The most distinctive residue at this site is a phenylalanine in a strand of the target. It follows two tyrosines and precedes a lysine, so greasy, aromatic and charged surfaces lie side by side along one short stretch. The target is a DUF4143 domain-containing protein from Lachnospiraceae, and the binder is a minibinder of 64 residues.

Target sequence: MSLLLVDKPSALLENAVAVYLKRRFGEEVYYFKSTQTGIDIDFFIPGEECAIQVAYSLETEEDRETKSLVSFAEKTKGIRRLIIVTNEGERTITKDGLTIEVIPAYKFILGAAF
Starting binder sequence: MDYSPELIARLAAARFPASIRGYRFVRQSVVEIAPDRFLVSATYRSRDGRTRVRSRIYRVDRNR

Computed backbone of the complex, before any changes:
């Protein structure tokens, strides 16, 4: 049974994004978390001033994912891009005066953002 | 306190190996574990899914 078990779709998506970002930016990609504020950012790229969350679907997770990005951008001076990578869907979210790009993973790993 | 991208990059810019035998580099992380204390780590994974982590703790004075 364990040999046939696959990771959750969200974990597979995050891994694909991680591989792409590692290849593109090397060791300048960071996971950030604060136990003080609760901010949790899947990928932060300081040289691009960019914070990225990965969410397989935004049906139930949009508020959490957007809140994390906005909180990080408000706390971190100079952030210029906020991105959510999803399984499907492409649009723009405006929250608290900030713009968040929603990009499907297949386009993201082909370089749509970078 | 506000973070600067340069501060976060300095805390995360570690002299961690690009790989360790049998394990590939997966990601580098910065975790604020307490006021003015950051845990900086590199995570590595083997082909069969085992994980290793190398870490350092940095203390940063607030207002200094």
């Amino acid at each position: 049974m364990s040999l046939l078990l696959v990771d959750k779709p969200s974990a597979l998506l995050e891994n694909a994004v991680a591989v792409y970002l590692k290849r593109r930016f090397g060791e300048e990609v960071y996971y950030f978390k604060s136990t003080q504020t609760g901010i949790d950012i899947d990928f932060f790229i300081p040289g691009e001033e960019c914070a990225i969350q990965v969410a397989y679907s935004l049906e139930t997770e949009e508020d959490r994912e957007t809140k994390s990005l906005v909180s990080f951008a408000e706390k971190t001076k100079g952030i210029r891009r906020l991105i959510i990578v999803t399984n499907e869907g492409e649009r723009t979210i405006t929250k608290d005066g900030l713009t968040i790009e929603v990009i499907p993973a297949y386009k993201f790993i082909l370089g749509a953002a970078f | 306190m506000d973070y600067s991208p340069e501060l976060i990059a300095r805390l995360a810019a570690a002299r961690f190996p690009a790989s360790i035998r049998g394990y590939r580099f997966v990601r580098q992380s910065v975790v604020e574990i307490a006021p003015d204390r950051f845990l900086v780590s590199a995570t590595y994974r083997s082909r069969d899914g085992r994980t290793r982590v190398r870490s350092r703790i940095y203390r940063v004075d607030r207002n200094r």

The phenylalanine is target Phe32, flanked by Tyr30, Tyr31 and Lys33. The binder's first strand runs alongside this stretch: backbone hydrogen bonds join binder Gln28 and Val30 to target Tyr31, Val30 also to Lys33, and Glu32 to Lys33 and Thr35. Binder Tyr3, in the N-terminal loop, covers target Phe32, Lys75 and Thr76, while Ile8, on the first helix, rests against target Phe44. Structures and binding effects alike are predictions, obtained by computing model interfaces and judging them; nothing here is measured.

**Variant 1: Pro35→His**

Binder Pro35 sits in the loop after the first strand and packs against target Gln36. The substitution exchanges a compact, rigid ring for a polar aromatic one. The modelled interaction stays about the same, so the best design so far keeps Pro35. His35 makes only slight contact with Gln36, while binder Gln28 gains a hydrogen bond to target Tyr30. Position 35 probably lies far enough toward the rim to tolerate either ring.

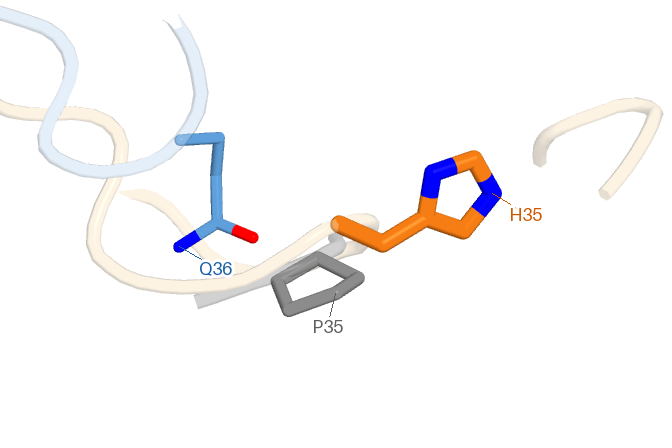
Pro35→His in the binder, with target Gln36. The close-ups each come from a single predicted structure, whose polar contacts are dashed; the text goes by what most predictions agree on, which may be fewer bonds.

**Variant 2: Ala34→Arg**

Ala34 ends the binder's first strand, where its small side chain only grazes target Thr35 and Gln36. Arginine adds length and a positive charge. The modelled interaction gets much weaker, and Ala34 stays. The model settles on no dependable placement for this variant, so its new contacts cannot be read. A likely reason is size: the strand's end may have little room for a long side chain.

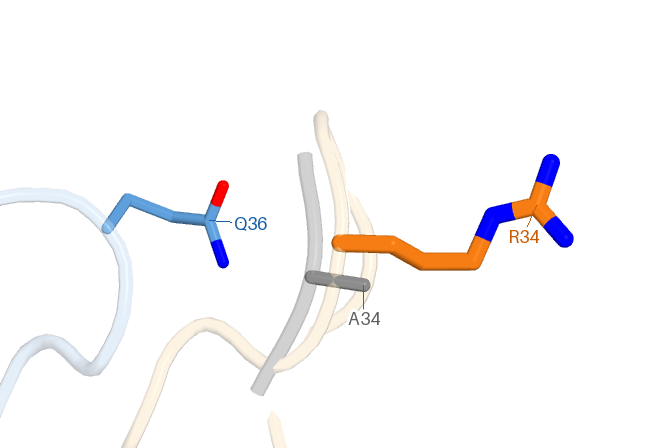
Ala34→Arg in the binder, laid onto the earlier design's pose, with target Gln36.

**Variant 3: Ala12→Arg**

Ala12 lies on the binder's first helix and has only a light touch on target Tyr30. The substitution again replaces a methyl group with a long, charged side chain, this time on a helix. The modelled interaction gets stronger, and Arg12 is carried forward in the best design so far. Arg12 reaches target Pro46 and Gly47, and binder Leu11 now packs against Phe44, although Met1 loses its backbone hydrogen bond to Lys75. The added reach probably lets the helix cover target surface that alanine leaves open.

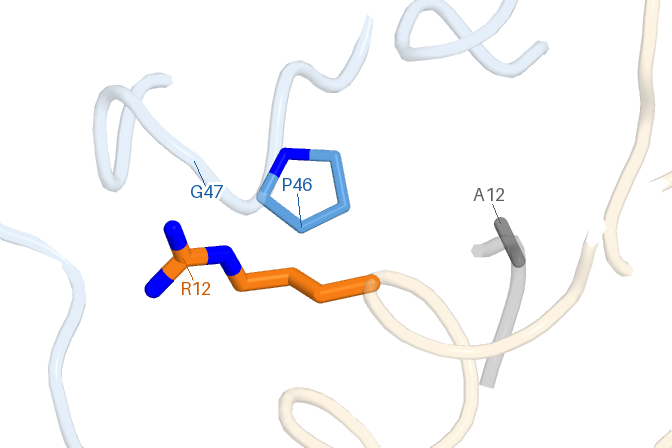
Ala12→Arg in the binder, with the old binder laid onto the new pose and target Pro46 and Gly47.

**Variant 4: Ser29→Glu**

Ser29, in the middle of the binder's first strand, packs against target Tyr31. Glutamate is longer and brings a negative charge within range of target Lys33. The modelled interaction gets weaker, and Ser29 stays. Yet Glu29 keeps the contact with Tyr31 and forms a salt bridge with Lys33, while Gln28 gains a hydrogen bond to the backbone of Val29 and Val31 packs on Lys33. The contacts therefore do not explain the loss.

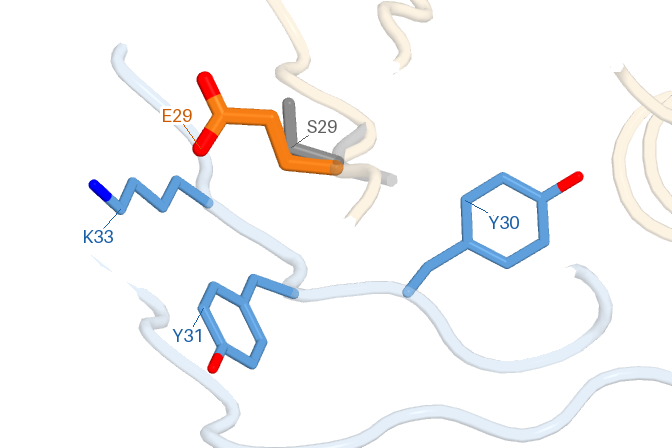
Ser29→Glu in the binder, with target Tyr30, Tyr31 and Lys33.

**Variant 5: Glu32→Ser**

Glu32 is among the best-connected residues of the binder. Its backbone bonds with target Lys33 and Thr35, and its side chain hydrogen bonds to Ser34 and packs on Ser34 and Gln36. Serine is shorter and uncharged. The modelled interaction gets much weaker, so Glu32 remains. No trustworthy arrangement emerges from which to list new contacts. The loss of the carboxylate, which serves the polar end of the target strand, is a plausible cause.

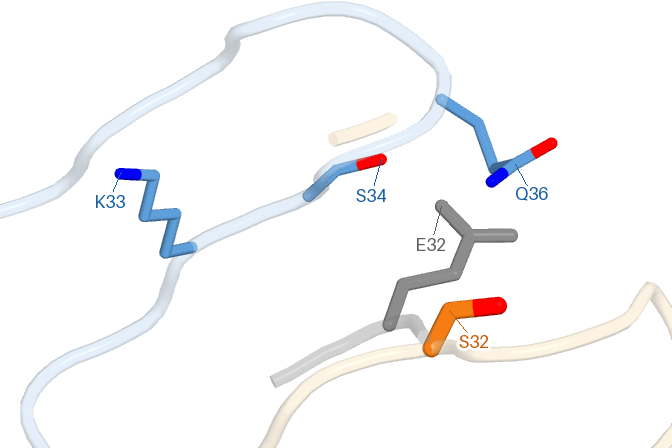
Glu32→Ser in the binder, laid onto the earlier design's pose, with target Lys33, Ser34 and Gln36.

**Variant 6: Ile8→Tyr**

In the best design so far, Ile8 on the first helix packs against target Pro46 and Thr76. Tyrosine offers a larger, aromatic surface with a hydroxyl group. The modelled interaction is essentially unchanged, and Ile8 is retained. Tyr8 keeps both contacts, adds Phe44 and hydrogen bonds to the backbone of Lys77; Val31 also packs on Lys33. Meanwhile Arg12 loses its packing on Pro46 and Gly47. The larger ring may simply gain contacts at its neighbour's expense.

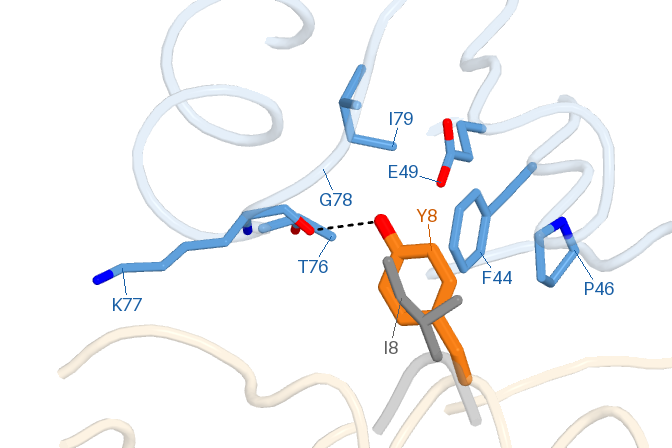
Ile8→Tyr in the binder, with target Phe44, Pro46, Glu49, Thr76, Lys77, Gly78 and Ile79.

**Variant 7: Arg15→Lys**

Arg15 sits in the loop after the first helix and has no lasting contact with the target. Lysine preserves the positive charge on a different head group. The modelled interaction barely moves, and Arg15 stays. Lys15 has no lasting contact either, which fits the flat result: a like-for-like charge swap away from the interface has little to act on.

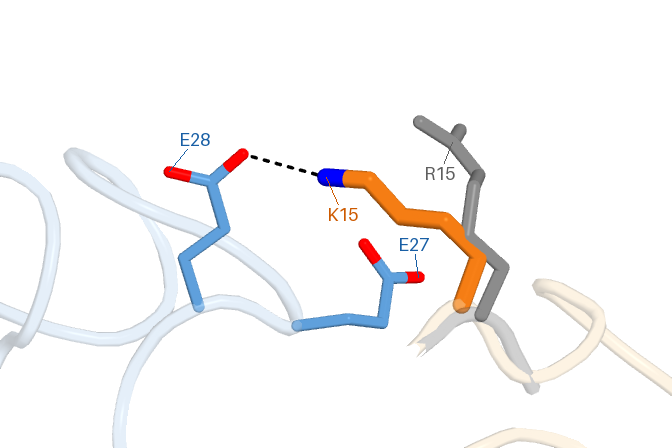
Arg15→Lys in the binder, with target Glu27 and Glu28.

**Variant 8: Val31→Asp**

Val31, on the first strand, lightly touches target Lys33 and Thr35. Aspartate is similar in size but negatively charged, and it stands near a lysine. The modelled interaction gets weaker, leaving Val31 in place. Asp31 nonetheless packs on Lys33, forms a salt bridge with it and hydrogen bonds to both the side chain and backbone of Thr35. The cost of drawing a charged group out of water may outweigh these polar gains.

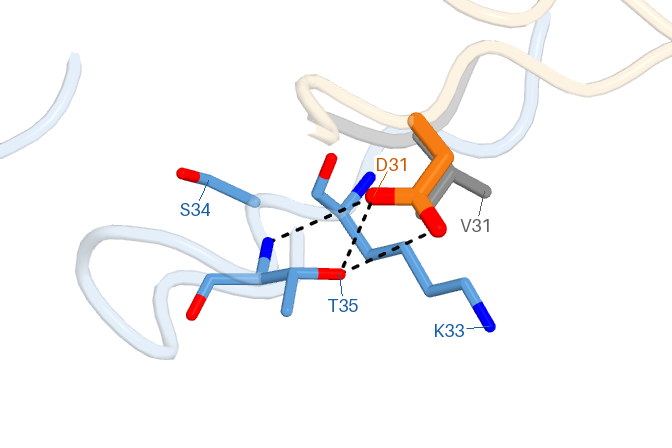
Val31→Asp in the binder, with target Lys33, Ser34 and Thr35.

**Variant 9: Tyr3→Trp**

Tyr3, in the N-terminal loop, packs on target Phe32, Lys75 and Thr76, and its backbone bonds with Lys75 and Lys77. Tryptophan is also aromatic, but bulkier. With it, the modelled interaction gets weaker, and Tyr3 is kept. Trp3 holds only the packing on Thr76; the backbone bonds disappear, as do Arg12's contacts with Pro46 and Gly47. Val31 gains packing on Lys33, and the backbone of Ile33 bonds to Gln36. The wider ring system probably does not fit where tyrosine does.

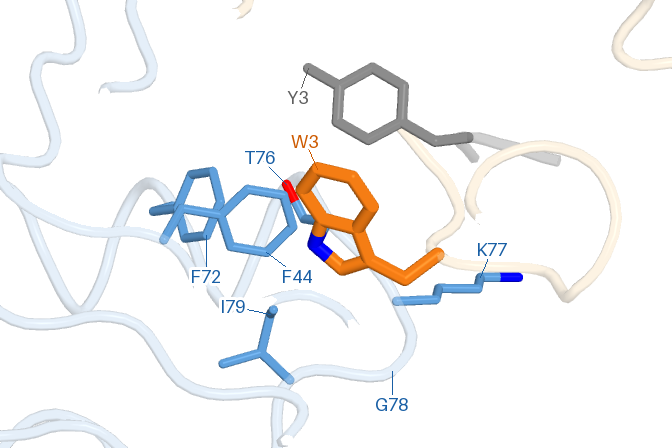
Tyr3→Trp in the binder, with the old binder laid onto the new pose and target Phe44, Phe72, Thr76, Lys77, Gly78 and Ile79.

**Variant 10: Phe25→Lys**

Phe25, near the start of the binder's first strand, packs on target Glu27, and its backbone hydrogen bonds to Lys22. Lysine replaces the ring with a flexible, positively charged chain. The modelled interaction gets much weaker, and Phe25 stays. The variant has no well-defined pose, so whether Lys25 meets Glu27 remains unknown. Losing the broad hydrophobic surface of the ring is the likeliest reason.

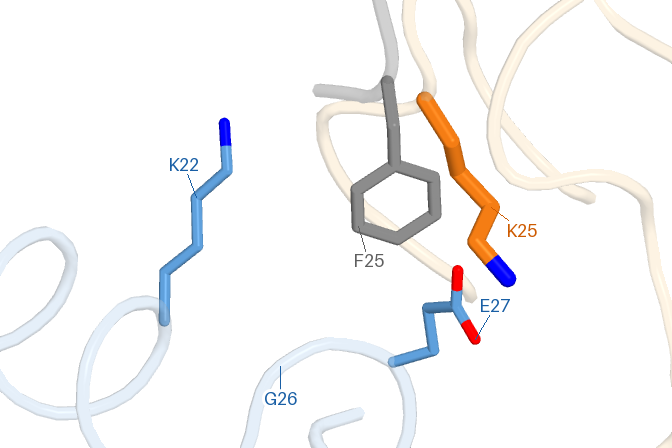
Phe25→Lys in the binder, laid onto the earlier design's pose, with target Lys22, Gly26 and Glu27.

**Variant 11: Glu32→Gln**

This substitution returns to Glu32, with its backbone bonds to target Lys33 and Thr35, its hydrogen bond to Ser34 and its packing on Ser34 and Gln36. Glutamine nearly matches glutamate in size and shape but carries no charge. The modelled interaction gets much weaker, and Glu32 stays once more. Again the interface is too uncertain for its contacts to be described. Since glutamine keeps the length that serine lacks, the negative charge itself appears to matter.

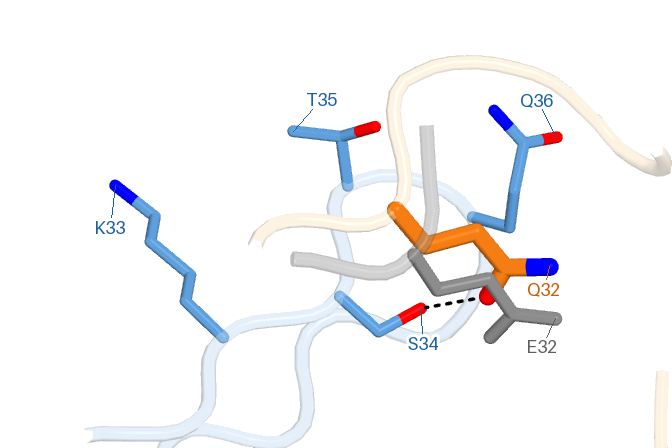
Glu32→Gln in the binder, with target Lys33, Ser34, Thr35 and Gln36.

**Variant 12: Ile8→Leu**

Ile8 still packs on target Pro46 and Thr76. Leucine has the same number of carbons, branched one position farther out. The modelled interaction gets weaker, so Ile8 persists. Leu8 keeps Thr76, reaches Phe44 and Gly78, and gives up Pro46. The altered branching may fit the pocket less well, though the contact list alone does not settle this.

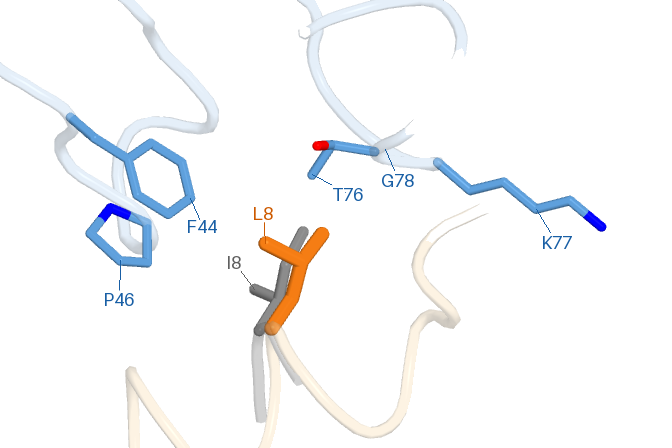
Ile8→Leu in the binder, with target Phe44, Pro46, Thr76, Lys77 and Gly78.

**Variant 13: Ile33→Leu**

Ile33, late in the first strand, has slight contact with target Thr35 and Gln36. The substitution makes the same shift in branching as the previous one. The modelled interaction holds level, and Ile33 stays. The backbone of Leu33 now hydrogen bonds to Thr35 and Gln36, while binder Phe38 loses its packing on Phe32. A gain at one end and a loss at the other may cancel.

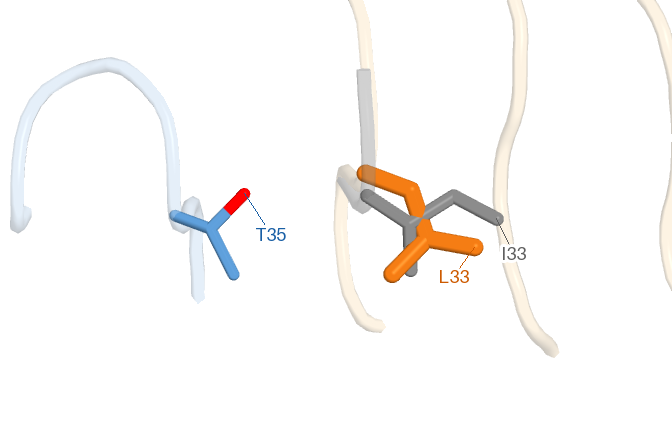
Ile33→Leu in the binder, with target Thr35.

**Variant 14: Gln28→Ala**

Gln28, on the first strand, packs on target Glu27 and Tyr30, its side chain hydrogen bonds to the backbone of Glu27, and its backbone pairs with Tyr31. Alanine removes the amide and most of the side chain. The modelled interaction gets much stronger, and Ala28 joins Arg12 in the best design so far. Ala28 keeps Tyr30 and the backbone pairing. Elsewhere, Met1's backbone bonds to Lys75, Ile8 packs on Gly78 and Phe16 packs on Tyr30. A smaller residue probably lets the surfaces settle closer together.

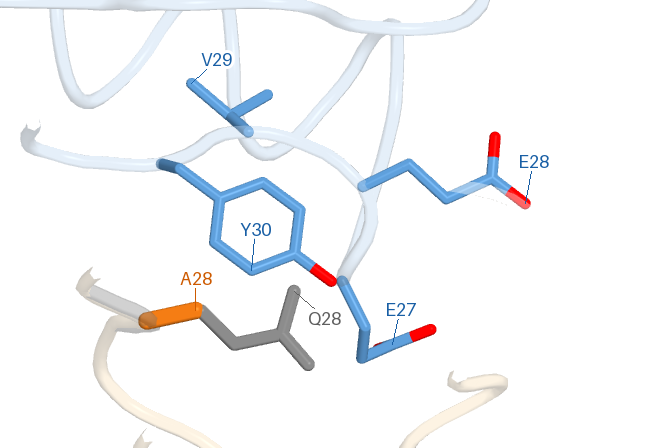
Gln28→Ala in the binder, with target Glu27, Glu28, Val29 and Tyr30.

**Variant 15: Ser29→Glu**

The substitution from variant 4 is now made beside Ala28 instead of Gln28. Ser29 still packs on target Tyr31. This time the modelled interaction is about level, and Ser29 is retained. Glu29 also packs on Tyr31, but no salt bridge with Lys33 appears; Asp2 packs on Lys75, and Phe25's backbone bonds to Lys22. The effect of glutamate thus seems to depend on its surroundings, for reasons the contacts leave open.

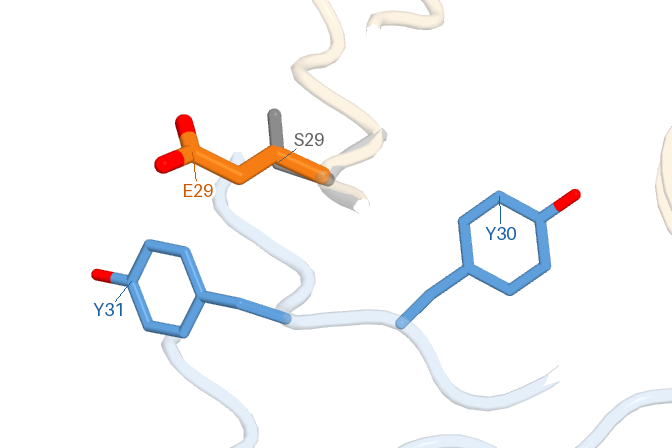
Ser29→Glu in the binder, with target Tyr30 and Tyr31.

**Variant 16: Val30→Trp**

Val30, at the centre of the first strand, packs on target Tyr30 and Phe32, and its backbone pairs with Tyr31 and Lys33. Tryptophan is far larger and aromatic. The modelled interaction gets stronger, and Trp30 is carried forward. It keeps every one of those contacts and adds Phe44. Tyr3 reaches Phe72, Ile8 packs on Phe44, and Arg12 forms a salt bridge with Glu28, while contacts from Met1 to Lys75, Asp2 to Lys77 and Ile8 to Pro46 are lost. A broad aromatic face probably suits this cluster of target rings.

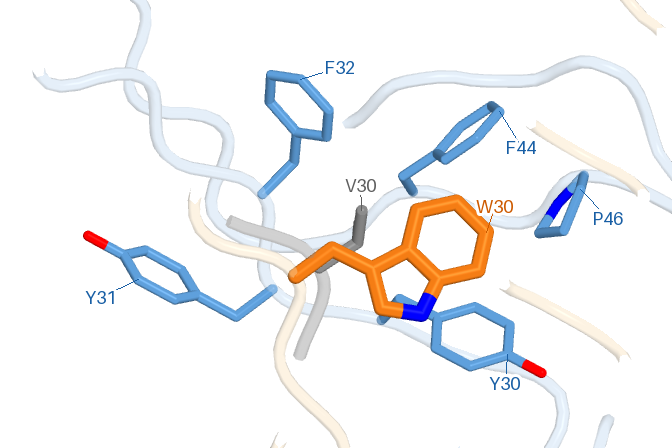
Val30→Trp in the binder, with target Tyr30, Tyr31, Phe32, Phe44 and Pro46.

**The best design overall**

The last variant is the best overall, combining Ala12→Arg, Gln28→Ala and Val30→Trp. Its modelled interaction is much stronger than that of the starting design.

Final binder sequence: MDYSPELIARLRAARFPASIRGYRFVRASWVEIAPDRFLVSATYRSRDGRTRVRSRIYRVDRNR

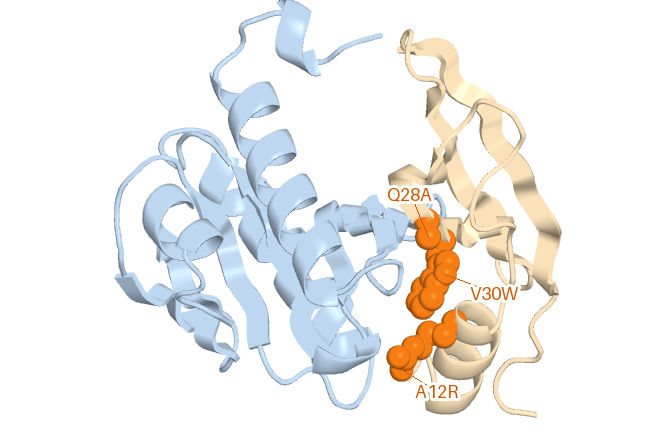
The whole final complex, with the target in pale blue, the binder in pale orange and the side chains that differ from the start as orange spheres.

**What this target wants from a binder**

The predictions favor a strand that pairs with target residues 31 to 35 and sets a large aromatic side chain over Tyr30, Phe32 and Phe44, as Trp30 does. Beside it, position 28 favors a small residue: alanine keeps the backbone pairing without glutamine's bulk. Glu32 looks close to essential, since both serine and glutamine cost much of the predicted binding. Phe25 is best left aromatic, at least in preference to lysine.

Around this core, Tyr3 is favored over tryptophan. Position 8 wants a hydrophobic contact and accepts isoleucine or tyrosine more readily than leucine. On the helix, Arg12 offers reach toward Pro46, Gly47 and Glu28, though variant 6 loses some of that packing without a net penalty.

The predictions advise against a long, charged side chain at position 34 and against aspartate at position 31, even with a lysine nearby. Glutamate at position 29 brings no gain in either setting. Positions 15, 33 and 35 tolerate the single changes tried there, so they offer freedom more than improvement. The broader lesson is that a new salt bridge or hydrogen bond does not by itself promise a stronger predicted interaction; fit along the strand and over the aromatic cluster appears to count for more.